Client: The target is an HTH luxR-type domain-containing protein from Flammeovirga.

Target sequence: MRNKLATATDIELLQLLFEEENLSAFDEIYERYFERLFRYGNQILNNQQLSEDIIQEIFVTLWTKKDVLQITHLNAYLHQAVKFQTAKHFRKAVLTEEQLELAEKIFSQQNTDDLVIVNELTEEVNHLIATLPHRCKEVFQLSRFEHLSNQEIATKMNISIRTVETHISNALKFLKENISVTSMLLFYFLFL

Starting minibinder: SERRRRILRRLVSSPPGRNVLFIFLYLRFGDDLDKAEEAMNEVVRAVAGGDDEEIDRALRRAFR

The predicted pose of the binder on its target:
Amino acid sequence: MRNKLATATDIELLQLLFEEENLSAFDEIYERYFERLFRYGNQILNNQQLSEDIIQEIFVTLWTKKDVLQITHLNAYLHQAVKFQTAKHFRKAVLTEEQLELAEKIFSQQNTDDLVIVNELTEEVNHLIATLPHRCKEVFQLSRFEHLSNQEIATKMNISIRTVETHISNALKFLKENISVTSMLLFYFLFL
Amino acid sequence: SERRRRILRRLVSSPPGRNVLFIFLYLRFGDDLDKAEEAMNEVVRAVAGGDDEEIDRALRRAFR
């Protein structure tokens, strides 16, 4: 039975899966996409076991949630699922199910121009920097825009090097805590 | 991919865009400022050189 479905289109396989719960169609989708998805996930994670686990989970989800999934492009769905699952394994992002659904909606809607993405990320970061306390902002700008060393900043502002380090640390902590979930997800989907 | 390189070039082309990239590298390296700065310098050099292979290599190191 495997050979009968090897020439079926993705659309035909999806119809068999969703309308008839056809196990052979499911197996053919797995065979067709496994190696490609594994390579893609492993490029992101550099971890063979974790990559295999993620692919298994994606296919379990495909089977168990076939009644609620609305898949129009199988290849895109599966690659987006890999991106999404790999993002969940980064320890810096604690994502609720609502945040994950929002990310999928944003990603699936997007024919978004690269320039728009860059501008949105840049505007957010600029806004957050502008809201830093005056001294903290000044130190951060000298460090990141003017490329002064901590000693050079300390001398220029007549403050201790420890105070410079504290301002930089506080600025980075503020940015980390205030960058939007949307911006974090866009970055992960683009680069991870 | 060409999209990733294109977005990277746009980010690196201005100080605000470089801050975006640096902050995400800082987050990526678990608050390790030195690793984030090293990765940032590598990416900036690759983009300045204009070689797609160098850019791809720098991206793989930064986001592997």

Consultant: The structures and binding effects here are all model predictions, not experimental findings.

Client: With glutamate in place of the binder's Pro16, does the mutant bind more tightly than the starting design?

Consultant: No, predicted binding is essentially unchanged. Proline rests against the target's Thr122 and Asn126, while glutamate keeps only Asn126. The starting design remains the parent sequence, the best so far.

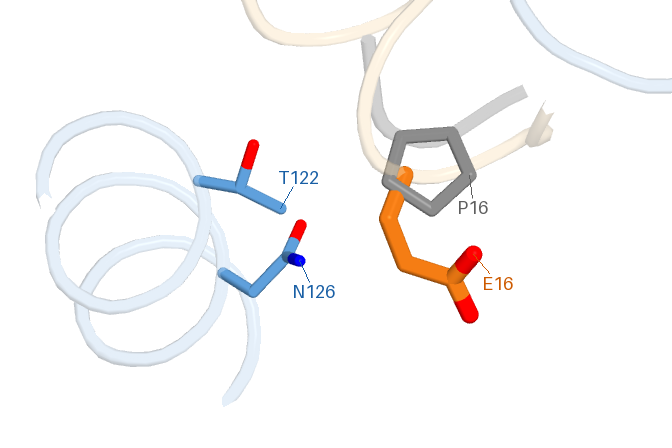
Glutamate in place of Pro16 near the target's Thr122 and Asn126, with the old side chain gray, the new one orange and target residues blue. Each close-up shows one of several predicted models, with close polar atoms joined by dashes; the text follows the consensus of the predictions, so the two can differ.

Client: Estimate the effect of valine in place of Ile7 together with arginine in place of Glu37.

Consultant: They likely maintain binding, so the parent sequence stays. Valine, though smaller, still reaches the target's Asp114, Leu190 and Phe191. Arginine gives up glutamate's salt bridge to the target's Arg144 and only grazes Ser143, Asn150 and Ile168, which suggests that bridge is dispensable.

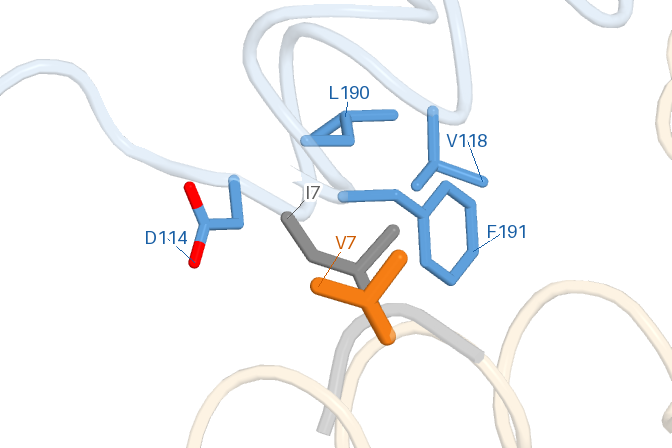
Valine in place of Ile7, with the target's Asp114, Val118, Leu190 and Phe191.

Client: With tyrosine in place of Arg6, how does the binder compare?

Consultant: It is predicted to bind comparably, and the substitution is not kept. On this first binder helix, a salt bridge to the target's Asp114 gives way to contact with Leu115. The binder's Arg3 also pairs with Asp114, perhaps making Arg6 redundant.

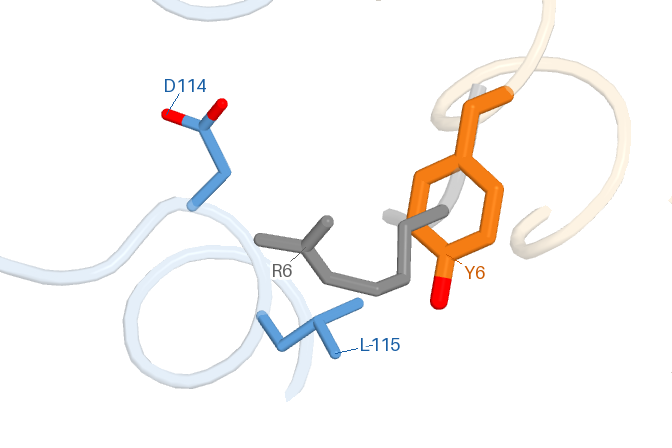
Tyrosine in place of Arg6, beside the target's Asp114 and Leu115.

Client: Does alanine in place of Pro16 tighten binding?

Consultant: No, the prediction hardly moves, and proline stays. Alanine keeps the target's Thr122 and loses Asn126, the reverse of glutamate. Neither contact seems essential by itself.

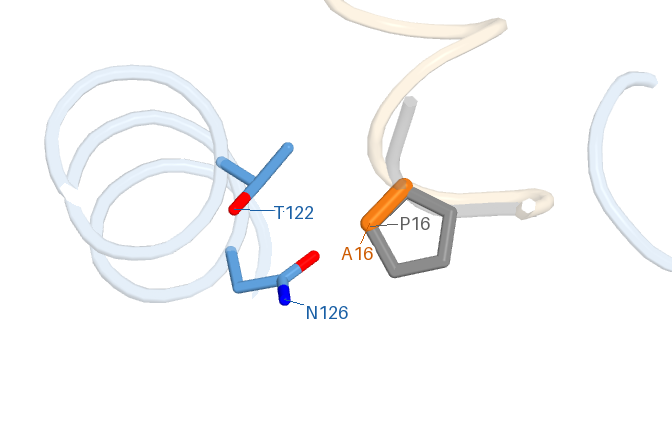
Alanine in place of Pro16, near the target's Thr122 and Asn126.

Client: What do you expect from serine in place of Pro15 plus valine in place of Phe24?

Consultant: The pair likely impairs binding and is dropped. Serine retains proline's contact with the target's Phe145. Further along the second binder helix, Phe24 spans the target's Ile179, Met184 and Phe187, whereas valine reaches only Phe187. Lost hydrophobic coverage is a plausible cause, but this mutant cannot separate the substitutions.

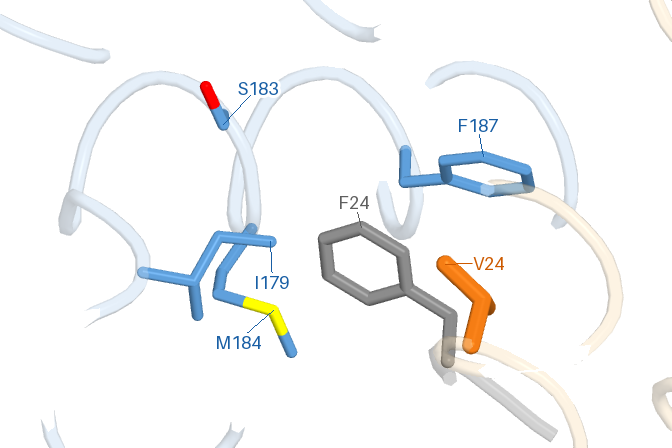
Valine in place of Phe24, with the target's Ile179, Ser183, Met184 and Phe187.

Client: How does a mutant with glutamate in place of Ile7 compare with the parent sequence?

Consultant: It is predicted to bind worse, so isoleucine stays. Glutamate still touches the target's Asp114 and Phe191 but loses Leu190. It also brings a negative charge close to Asp114, so repulsion probably adds to the cost of putting a charge on a greasy surface.

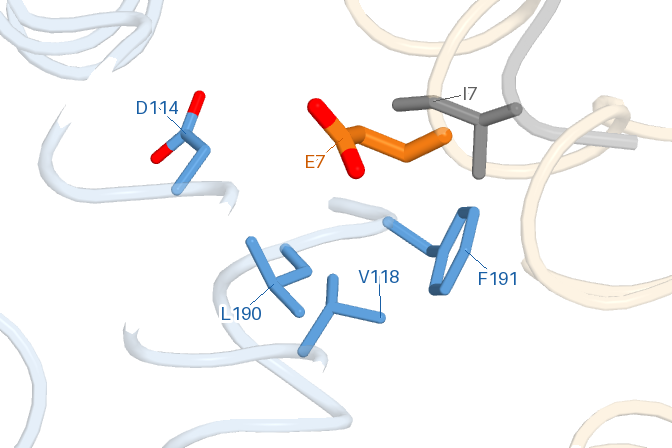
Glutamate in place of Ile7, with the target's Asp114, Val118, Leu190 and Phe191.

Client: Is binding tighter with phenylalanine in place of Leu11?

Consultant: Yes, it is predicted to be tighter. Leucine, on the first helix, meets the target's Val118 and Phe191. Phenylalanine keeps both and adds Phe187 and Leu190, so the larger ring appears to fill this hydrophobic patch more completely. This mutant becomes the parent sequence.

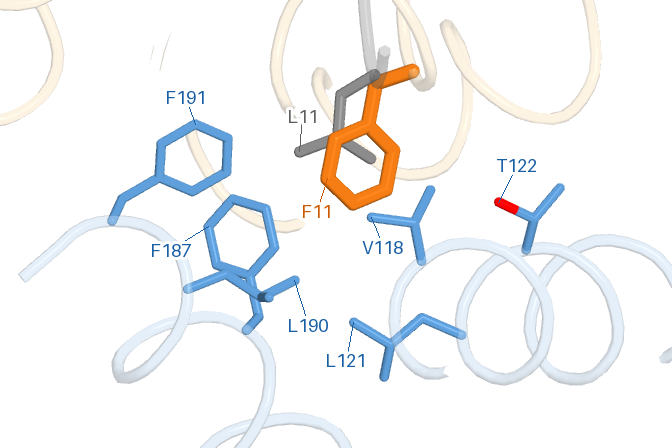
Phenylalanine in place of Leu11, among the target's Val118, Phe187, Leu190 and Phe191.

Client: Estimate the effect of glutamate in place of Pro16 combined with leucine in place of Ile23.

Consultant: They likely improve binding, and both join the parent sequence. Glu16 keeps the contact with the target's Asn126 and adds a backbone hydrogen bond to it, which proline's nitrogen could not donate. The binder's Asn19 also bonds to Asn126. Leu23 keeps the target's Leu175 and trades Phe140 for Val125, while the binder's Phe22 picks up Phe140 and Leu172. Glutamate alone was neutral in an earlier background, but leucine is untested alone, so the credit stays with the pair.

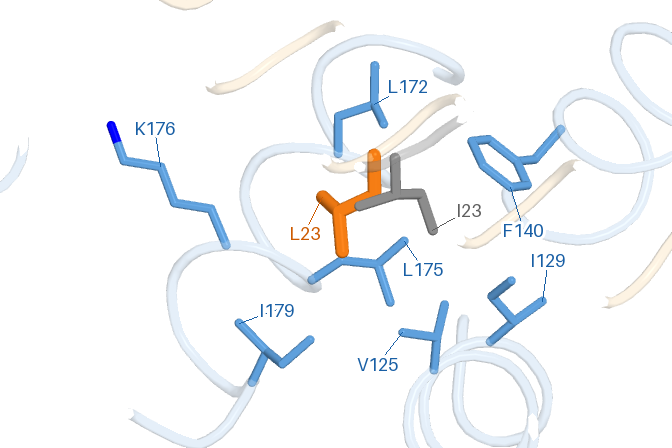
Leucine in place of Ile23, with target residues including Val125, Phe140, Leu172 and Leu175.

Client: With arginine in place of Tyr26 and tryptophan in place of Leu33, how does the binder fare?

Consultant: It is predicted to bind far worse, and both are discarded. Position 26 still touches the target's Leu172, and position 33, on the third helix, still touches Ile168. Elsewhere, the binder's Ile7 loses the target's Phe191. A charge or extra bulk may sit poorly against these aliphatic residues, but the contacts do not explain so large a drop.

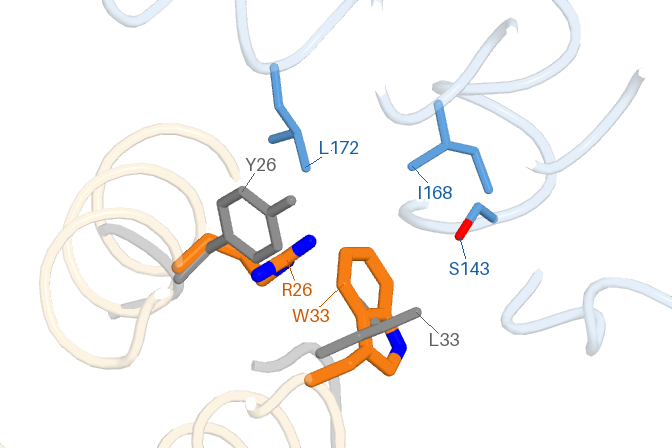
Arginine in place of Tyr26 and tryptophan in place of Leu33 near the target's Ser143, Ile168 and Leu172, with the old binder laid onto the new pose.

Client: Does alanine in place of Arg10 give tighter binding?

Consultant: No, predicted binding is about the same, and arginine stays. Its long side chain lies along the target's Leu115 and Val118, while alanine reaches only Val118. The extra reach apparently contributes little.

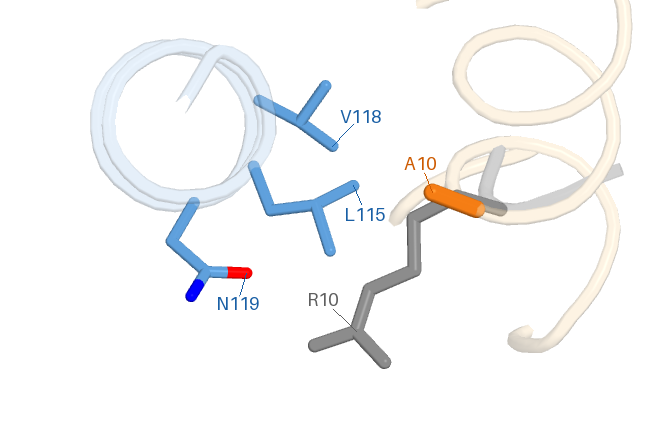
Alanine in place of Arg10, near the target's Leu115, Val118 and Asn119.

Client: Would phenylalanine in place of Glu37 improve, impair or maintain binding?

Consultant: It likely maintains binding and is not carried forward. The salt bridge to the target's Arg144 disappears, and the ring settles against Ile168. As with arginine here, the bridge seems optional.

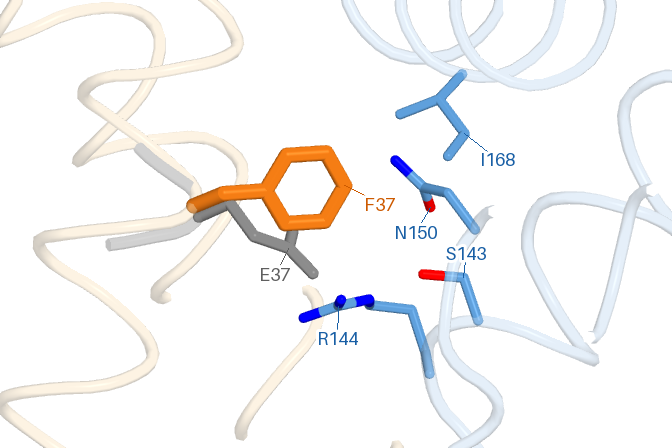
Phenylalanine in place of Glu37, with the target's Ser143, Arg144, Asn150 and Ile168.

Client: How does the binder compare with leucine in place of both Phe11 and Phe22?

Consultant: It is predicted to bind worse, so both rings stay. Leu11 holds the target's Phe191 but loses Val118, Phe187 and Leu190. Leu22 retains the target's Arg144 and Leu172 but loses Phe140. Either substitution could be responsible.

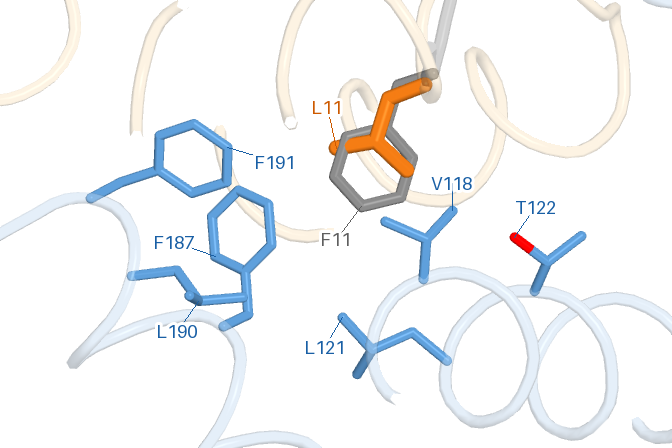
Leucine in place of Phe11 in the double mutant, with the target's Val118, Phe187, Leu190 and Phe191.

Client: With only leucine in place of Phe11, is binding tighter than in the parent sequence?

Consultant: No, predicted binding is weaker. Leucine touches the target's Val118 and Phe191 but falls short of Phe187 and Leu190. This mirrors the earlier gain and supports the value of the ring, which stays.

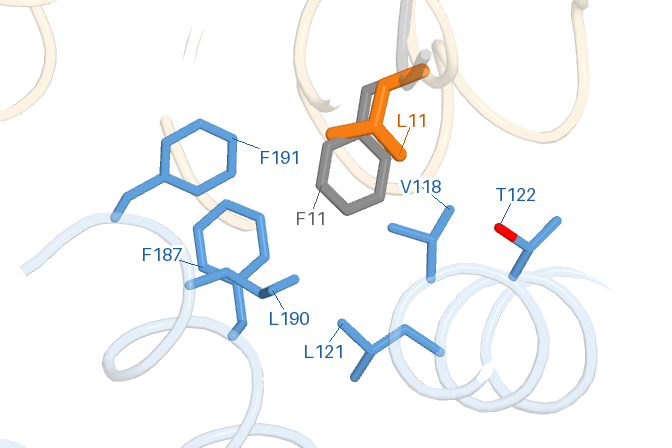
Leucine in place of Phe11 alone, with the target's Val118, Phe187, Leu190 and Phe191.

Client: Estimate the effect of isoleucine in place of Leu27 with arginine in place of Asp34.

Consultant: They likely improve binding, and both enter the parent sequence. Ile27 keeps leucine's contact with the target's Lys176 and adds Met184. The binder's Leu23 gains the target's Leu172 and Lys176, and its Leu33 gains Glu165. Position 34 has no lasting target contact before or after. Snugger packing along the second helix may explain the gain, but an indirect effect of arginine remains possible.

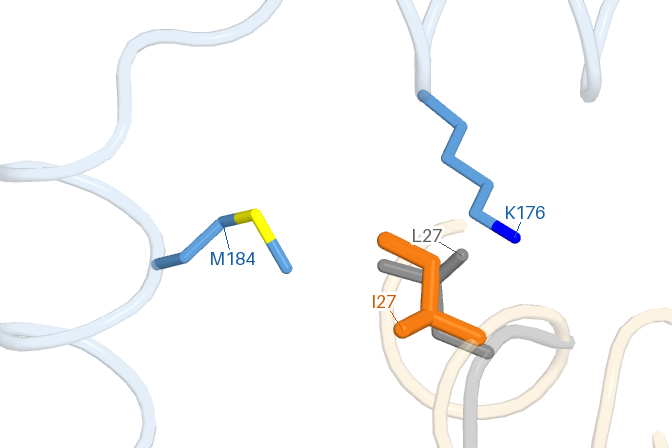
Isoleucine in place of Leu27, beside the target's Lys176 and Met184.

Client: With leucine in place of Phe22 alone, how does the binder compare?

Consultant: It is predicted to bind comparably, and phenylalanine stays. Leucine loses the target's Phe140 and Ile168 but keeps Arg144 and Leu172, and the binder's Glu37 regains its salt bridge to Arg144. A smaller hydrophobic residue seems adequate here.

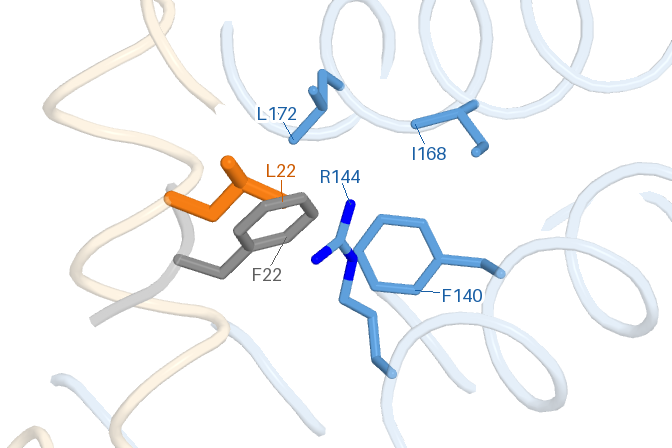
Leucine in place of Phe22, with the target's Phe140, Arg144, Ile168 and Leu172.

Client: Does alanine in place of Ile7, together with leucine in place of Phe22, tighten binding?

Consultant: No, predicted binding is far weaker, and the pair is dropped. Alanine loses the target's Asp114, Leu190 and Phe191 and touches Leu115 instead, while Leu22 keeps only Leu172. The binder's Arg3 also loses its salt bridge to Asp114, which Arg4 takes up. Since Leu22 alone was tolerated, suspicion falls on alanine, probably too small to seat the first helix, though the two may compound each other.

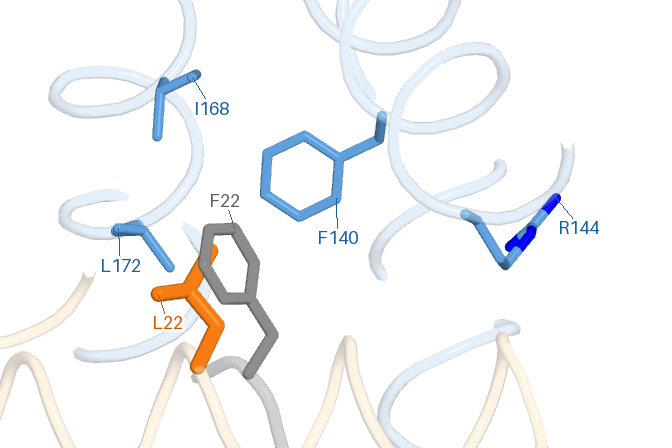
Leucine in place of Phe22 in the mutant also carrying Ala7, with the target's Phe140, Arg144, Ile168 and Leu172.

Client: What is your estimate for tryptophan in place of Val20?

Consultant: It likely impairs binding, so valine stays. Valine nestles among the target's Leu121, Thr122, Val125 and Phe187. Tryptophan loses Thr122 and extends to Ile179, Ser183 and Met184, but the binder's Glu16 and Asn19 lose their hydrogen bonds to the target's Asn126. The bulky ring may nudge the helix out of position, so touching more of the target need not help.

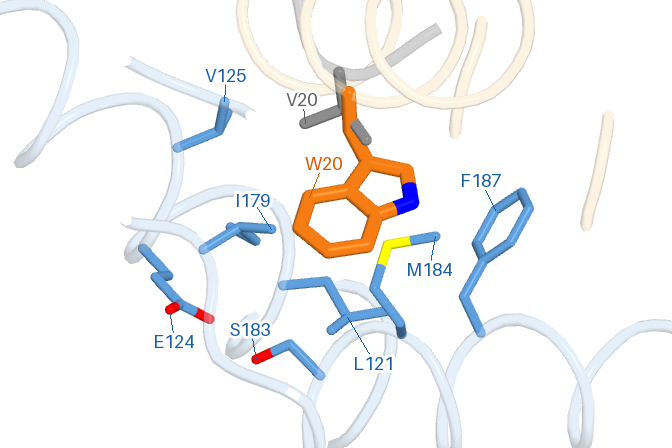
Tryptophan in place of Val20, with target residues including Leu121, Val125, Ile179, Met184 and Phe187.

Client: With leucine in place of Phe24, how does the binder compare?

Consultant: It is predicted to bind worse and is set aside. Leucine keeps the target's Phe187 but loses Met184, and the binder's Phe11 loses Phe187. Valine also fell short of Met184, so this position seems to need the ring's reach.

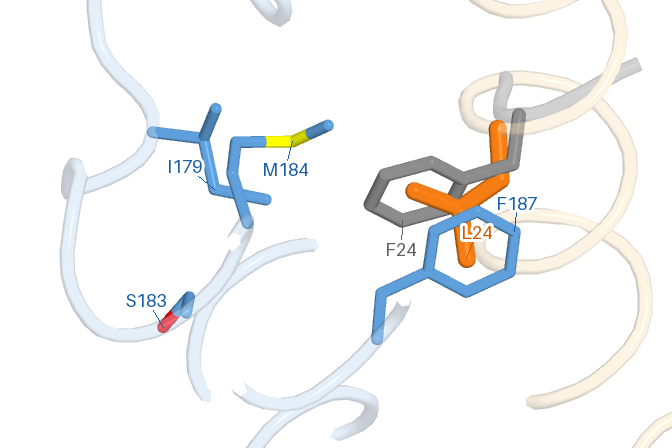
Leucine in place of Phe24, with the target's Ile179, Ser183, Met184 and Phe187.

Client: Which design is best overall?

Consultant: The one carrying Phe11, Glu16, Leu23, Ile27 and Arg34. It is predicted to bind far better than the starting design, with a confidently modelled interface.

Final sequence: SERRRRILRRFVSSPEGRNVLFLFLYIRFGDDLRKAEEAMNEVVRAVAGGDDEEIDRALRRAFR

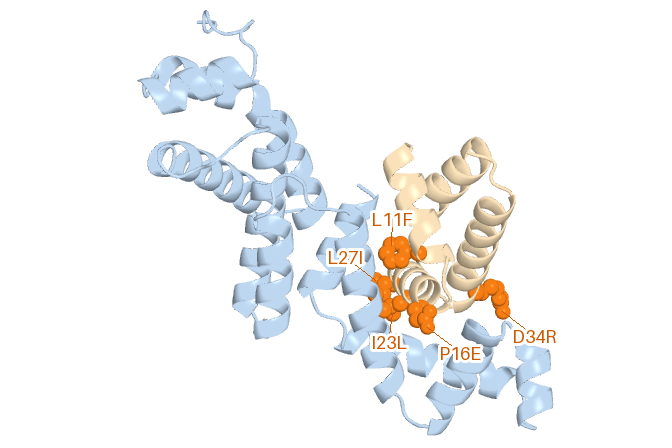
The whole final complex, with the target pale blue, the binder pale orange and side chains that differ from the start as orange spheres.

Client: What does this target want from a binder?

Consultant: The predictions favor well-fitted hydrophobic side chains on the binder's first two helices. The target's Val118, Phe187, Leu190 and Phe191 are best served by phenylalanine at binder position 11 and a branched aliphatic residue at 7. On the second helix, the predictions favor compact valine at 20, facing the target's Leu121 and Val125, and phenylalanine at 24, reaching Met184 and Phe187. Position 22 accepts phenylalanine or leucine.

Glu16 with Leu23, and Ile27 with Arg34, are favored as pairs. The first brings hydrogen bonds to the target's Asn126, and the second extends packing around Leu172, Lys176 and Met184. Binder positions 6, 10 and 37 tolerate the substitutions tried, and the salt bridges from 6 and 37 appear optional.

The predictions argue against a negative charge at binder position 7 beside the target's Asp114, and probably against alanine there too. They also disfavor smaller side chains at 11 or 24, tryptophan at 20, and arginine at 26 combined with tryptophan at 33.